# Side-chain replacements in a minibinder against ComG

The target is competence protein ComG from Bacillus.

Target sequence: MVKKHRKRVYLFIGQVQLEFREVSFVEKIVPENKDNLLRFRLRTGDEVTYEKLNNHLIRKVNMRGREVILQNVEMVSYEVTPHLLFINVKDMSGKIYEGVAVRYSEMEINT

Starting binder: MSPLEKAIEELREVISDPELRERAERALRIVFELAENADYEGLSPEEREEYERRMEEAQEVLARIVAEARRQAQ

This is the structural model for those sequences.
């Protein structure tokens, strides 16, 4: 259980990293005033949110669907810089996991 | 400056220890390279598993370094 939880946390972080590759061109990301919420827009125009509900981390697309990405989450928090997203997860046992995703600002290249 | 180089500069602002900086930069380059070079939609299930394994490994390294750097900063 503990070993599988750690793997799932890093799979979540890796998924965010993949999605951030698609975000690097045009996006609105995490509203800093919202606790436990990560939101960004993909190049497709789709809006992805990661939201903690009870002790689950839920992924939604365009406010639809409820994919449980993580269970046994006590807290999740995010720190954003122009090109980095720092992710912090605390599980119900109190163990801390950190991850980093790289995001790009949109490049204005007119062709 | 490339997006990766800008990200590295931002990472350096979080990490002041030169040794930790160098290790974190290497891990960040791996994370970036994996994500940038993945033809994810074209990967077989086996290739996707390997990508996920490599990403998890690099992320664990980066996470440990960032946590250590934060402890050193206070």

All structures here are computer models, and every effect on binding is predicted from them rather than measured.

## A7V and F32D

The predicted outcome of A7V with F32D is a large loss of binding. In the starting baseline, binder Ala7 rests against target Leu84, and binder Phe32 against target Val102 and Tyr104. The candidate has no reliable bound structure. Putting a charge on that hydrophobic patch is a plausible cause, though the bulkier valine may contribute.

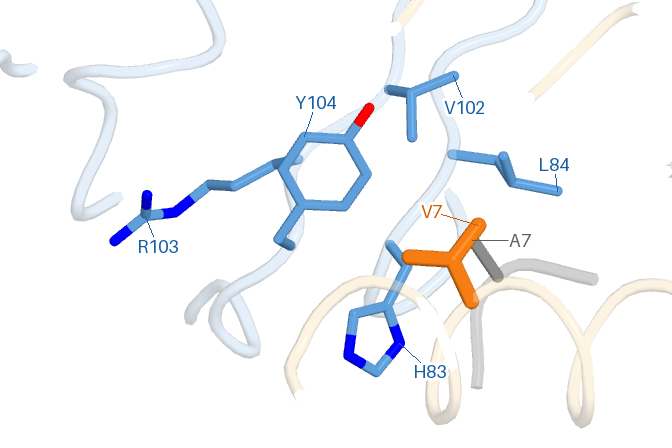
A7V near target His83, Leu84 and Val102, with the old side chain gray, the new one orange and target residues blue. These views use one predicted model apiece and draw its polar contacts as dashes; only those that persist from model to model count as bonds in the text.

## A7D, Y40W and Y51F

Relative to the baseline, A7D, Y40W and Y51F make the predicted interaction much weaker. Binder Tyr40 and Tyr51 originally touch target Leu18, and the candidate cannot be placed with confidence. Aspartate seems a poor neighbor for target Leu84, but its effect is inseparable from the aromatic replacements.

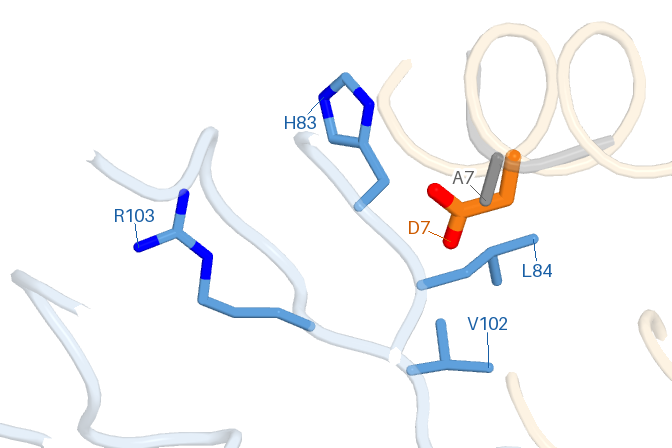
A7D beside target His83, Leu84 and Val102.

## E10S and F32W

In our computational screen, E10S with F32W is predicted to weaken binding. Binder Glu10 hydrogen-bonds to target Thr81 and His83, whereas serine, probably too short, merely touches His83. Binder Trp32 keeps the phenylalanine's partners, so the lost hydrogen bonds are the likelier cause. Binder Arg70 also loses its salt bridge to target Glu98.

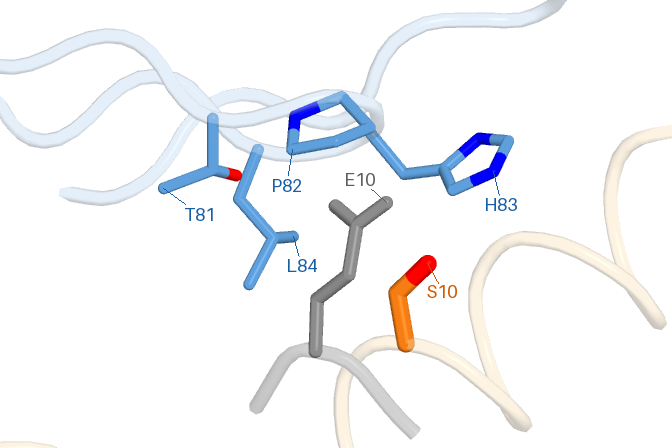
E10S with target Thr81, Pro82, His83 and Leu84.

## A7S and E10Q

The computed outcome of A7S with E10Q is a large loss of binding. Serine brings a hydroxyl to the position facing target Leu84, while glutamine removes the charge beside target His83. With no dependable model of the complex, contacts cannot show which matters.

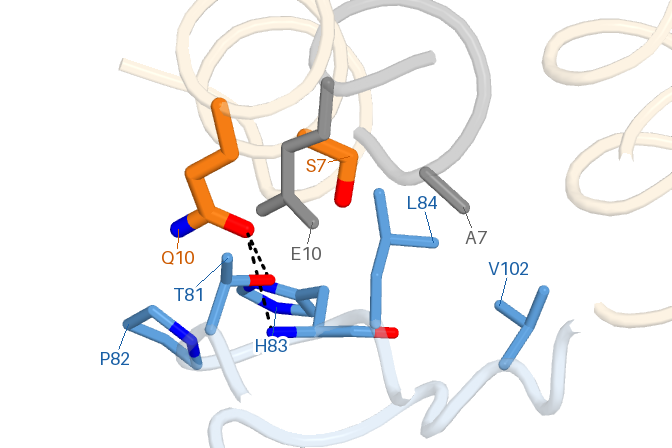
E10Q and A7S near target Thr81, His83 and Leu84.

## E10Y, E52Y and R70Y

Against the baseline, E10Y, E52Y and R70Y make the modelled interaction far weaker. Tyrosines replace the binder's hydrogen-bonding Glu10, its Glu52 beside target Leu11, and its Arg70, which pairs with target Glu79 and Glu98. No convincing placement emerges, perhaps because the rings are too bulky together.

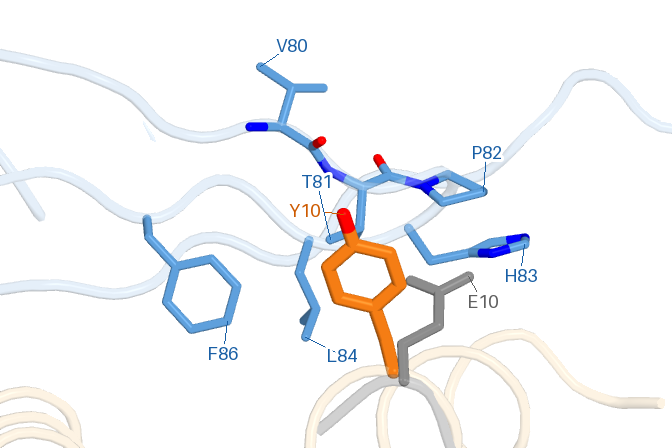
E10Y laid onto the baseline pose, near target Thr81, His83 and Phe86.

## E56Q and Q59E

Our screen predicts that E56Q with Q59E greatly strengthens binding. Previously, binder Glu56 lies against target Lys7 and Tyr10, while binder Gln59 touches target Tyr10 and Ile13 and hydrogen-bonds to the Val100 backbone. Now binder Glu59 forms a salt bridge with target Arg21, leans on Gln17 and bonds to the Val102 backbone. Binder Gln56 only grazes the target helix.

The contacts shift elsewhere too: binder Lys6 pairs with target Glu106, and binder Ala7 moves from target Leu84 to His83. The new charge pair at position 59 plausibly anchors this arrangement, although neither replacement is tested alone. This candidate becomes the baseline.

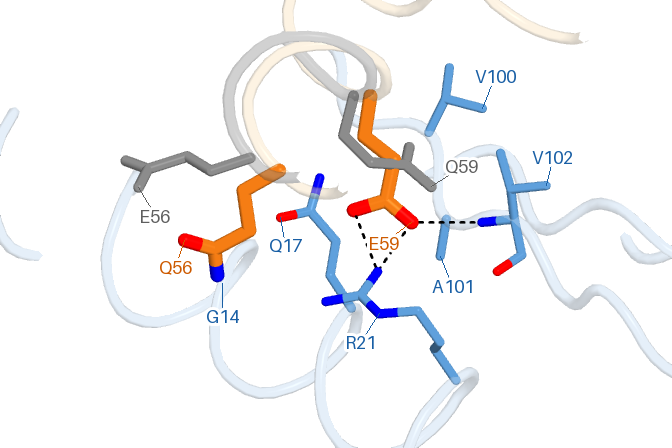
Q59E and E56Q, with the old binder laid onto the new pose, near target Gln17, Arg21 and Val102.

## E36R, E59K and V66I

The expected outcome of E36R, E59K and V66I is a large loss of binding. Binder Lys59 lacks the glutamate's salt bridge and backbone hydrogen bond, and probably repels target Arg21. Binder Arg36 also leaves target Tyr104, and binder Ile66 keeps target Phe86 but gives up Glu98 and Val100.

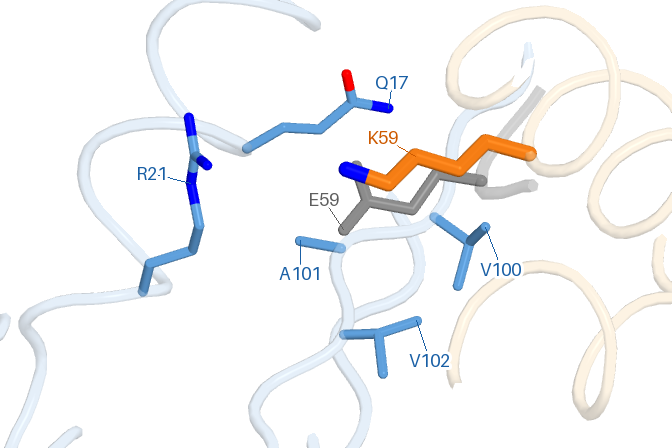
E59K among target Gln17, Arg21 and Val100.

## E52V and L62K

Relative to the baseline, E52V and L62K make the predicted interaction much weaker. Valine cannot reproduce the salt bridge from binder Glu52 to target Arg21, and lysine puts a charge where binder Leu62 meets hydrophobic target Val100. Either could explain why the candidate finds no trustworthy pose.

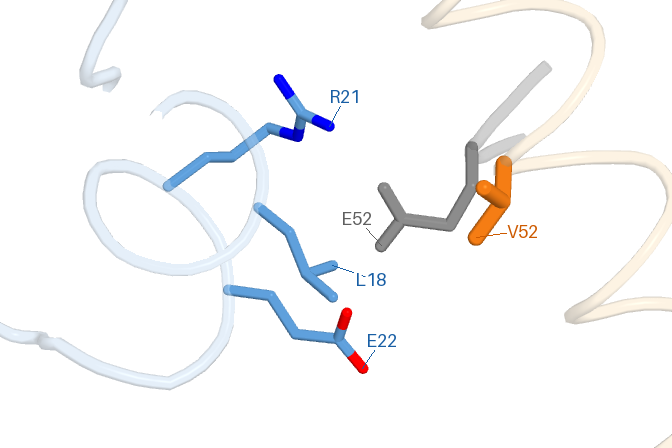
E52V laid onto the baseline pose, beside target Leu18, Arg21 and Glu22.

## A35S and L62A

In the screen, A35S with L62A is predicted to weaken binding. Binder Ser35 still touches target Tyr104, but binder Ala62 hardly reaches target Val100. Binder Ala63 picks up a contact with that valine, apparently too little to substitute for the leucine.

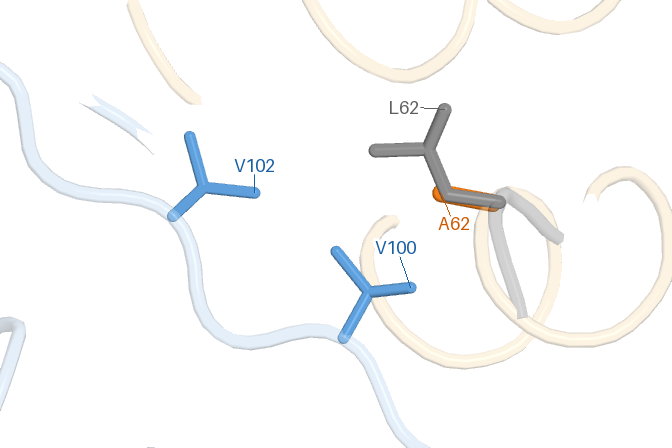
L62A opposite target Val100 and Val102.

## E10Q and R70Y

The predicted outcome of E10Q with R70Y is no real change in binding, so the baseline stays. Binder Gln10 retains hydrogen bonds to target Thr81 and the His83 backbone. Binder Tyr70 loses the arginine's salt bridges but still lies against target Glu98. Neither charge seems essential here, which casts suspicion on A7S in the earlier pairing with E10Q, though that baseline differs.

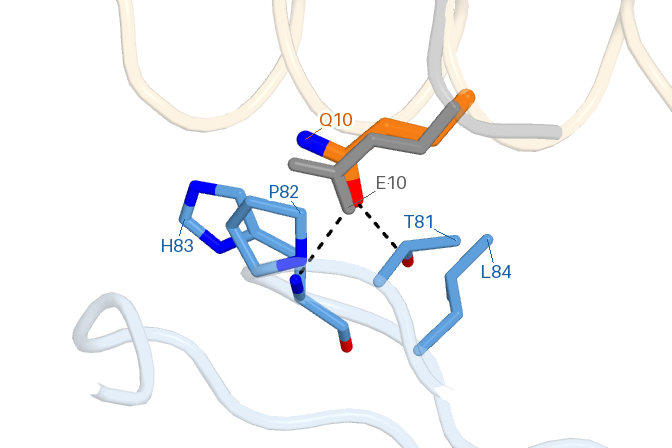
E10Q beside target Thr81, Pro82 and His83.

## R21Q, V31I and E59Q

Compared with the baseline, R21Q, V31I and E59Q make the computed interaction far weaker. Binder position 21 has no stable target contact either way, and binder Ile31 stays on target Val102. Binder Gln59 hydrogen-bonds to target Gln17 but loses the links to target Arg21 and the Val102 backbone. This supports a need for glutamate without isolating it.

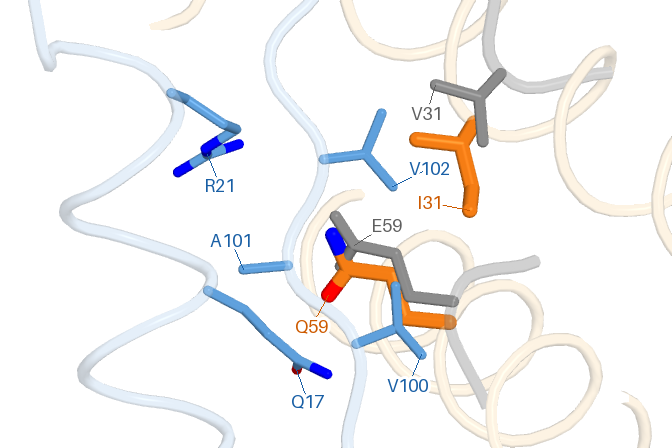
E59Q and V31I with target Gln17, Arg21 and Val102.

## F32V and Q56T

Our screen predicts weaker binding for F32V with Q56T. Binder Phe32 spans target His83, Val102 and Tyr104, and valine holds none of them. Binder Thr56 gives up only glancing contacts, so the missing ring is the more probable cause.

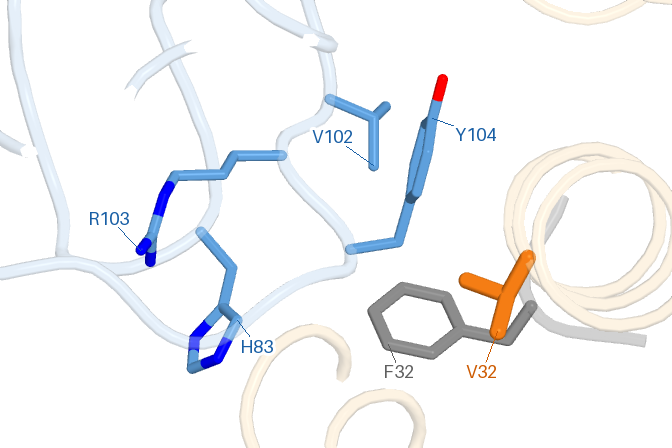
F32V facing target His83, Val102 and Tyr104.

## E10H and L28W

The modelled outcome of E10H with L28W is a large loss of binding, with no credible bound arrangement. Histidine may fail to reproduce binder Glu10's hydrogen bonds, and tryptophan may overfill the space where binder Leu28 meets target Val102.

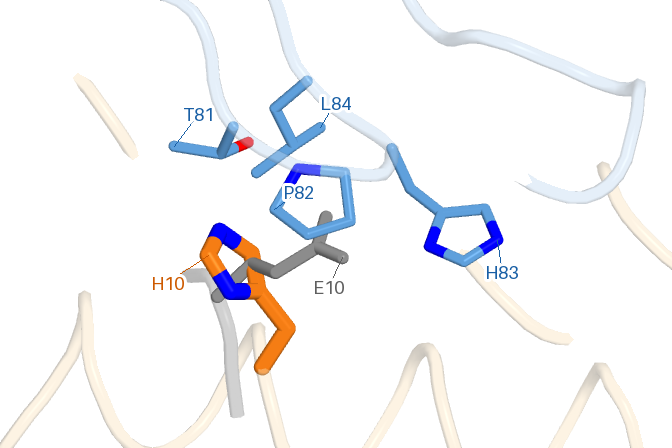
E10H near target Thr81, Pro82 and His83.

## P3D and E52D

Relative to the baseline, P3D and E52D make the predicted interaction neither stronger nor weaker. Binder Asp3 hydrogen-bonds to target His83, which proline only brushes, but sits near negatively charged target Glu106. Binder Asp52 loses both the bridge to target Arg21 and an unfavorable approach to Glu22. These effects may cancel, and the candidate is not kept.

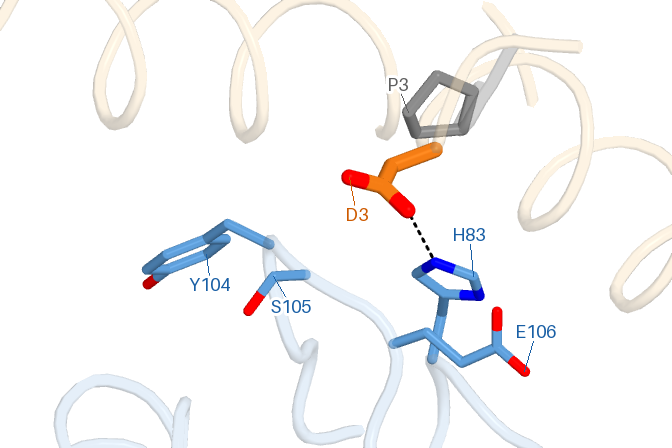
P3D with target His83, Tyr104 and Glu106.

## E52D and M55V

In the screen, E52D with M55V is predicted to strengthen binding. This time binder Asp52 bridges to target Arg21 and touches Leu18, without the glutamate's closeness to target Glu22. Binder Val55 stays against target Arg21, and binder Gln56 gains a hydrogen bond to the target Gly14 backbone. Since E52D brings no gain alongside P3D, the compact valine may help the shorter acid settle. Both replacements enter the baseline.

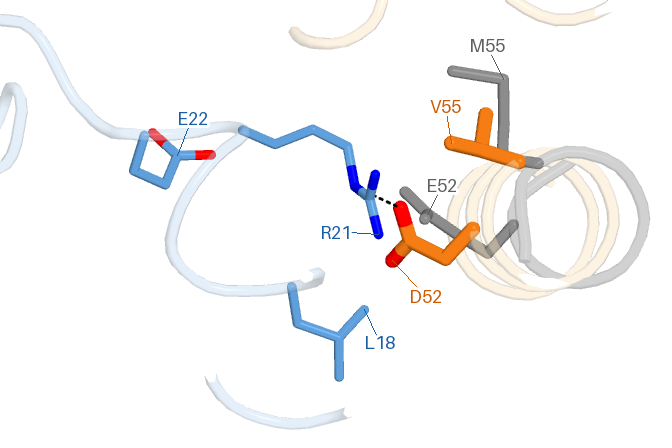
E52D and M55V beside target Leu18, Arg21 and Glu22.

## E25A, E57K and E60N

The predicted outcome of E25A, E57K and E60N is a gain in binding. None of the replaced glutamates holds a lasting target contact in the baseline. Binder Asn60 now hydrogen-bonds to target Gln17, which binder Gln56 also settles against. That bond is a plausible explanation, although binder Ala25 and Lys57, still out of contact, could act through overall charge. All three are carried forward.

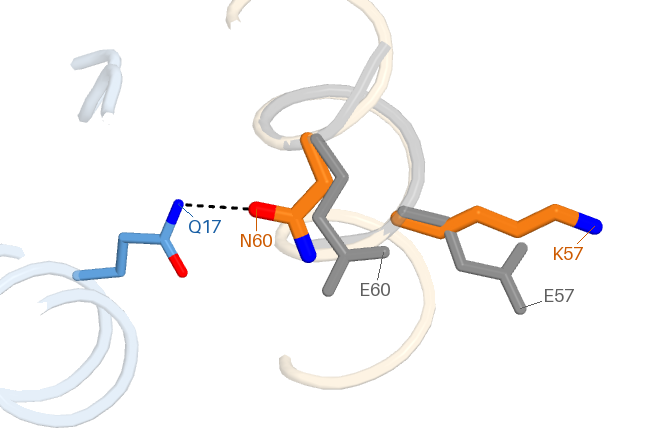
E60N and E57K with target Gln17.

## What ComG wants from a binder

The best design carries E25A, E52D, M55V, E56Q, E57K, Q59E and E60N, and is predicted to bind far better than the start.

Its sequence: MSPLEKAIEELREVISDPELRERAARALRIVFELAENADYEGLSPEEREEYDRRVQKAENVLARIVAEARRQAQ

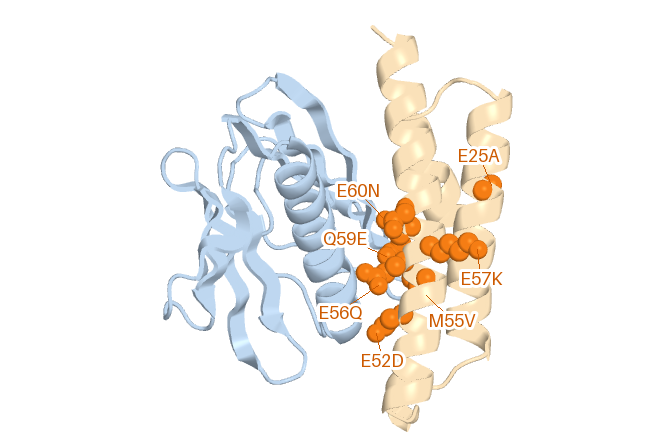
The whole final complex, with the target pale blue, the binder pale orange and side chains that differ from the start as orange spheres.

The predictions favor acidic residues on the binder's third helix facing target Arg21: Glu59, which also reaches the target Val102 backbone, and Asp52 paired with Val55. Nearby, they favor neutral amides at binder positions 56 and 60, hydrogen-bonding around target Gln17.

Against the target's strands and adjoining loops, they favor keeping the binder's aromatic Phe32, aliphatic Leu28 and Leu62, and small Ala7. Binder position 10 suits glutamate or glutamine, long enough to hydrogen-bond to target Thr81 and His83, while positions 3 and 70 appear more tolerant.

The predictions disfavor lysine or glutamine at binder position 59, charged or smaller residues at 32 and 62, serine or rings at 10, and larger or polar residues at 7. Every candidate combines replacements, so each of these preferences remains an inference.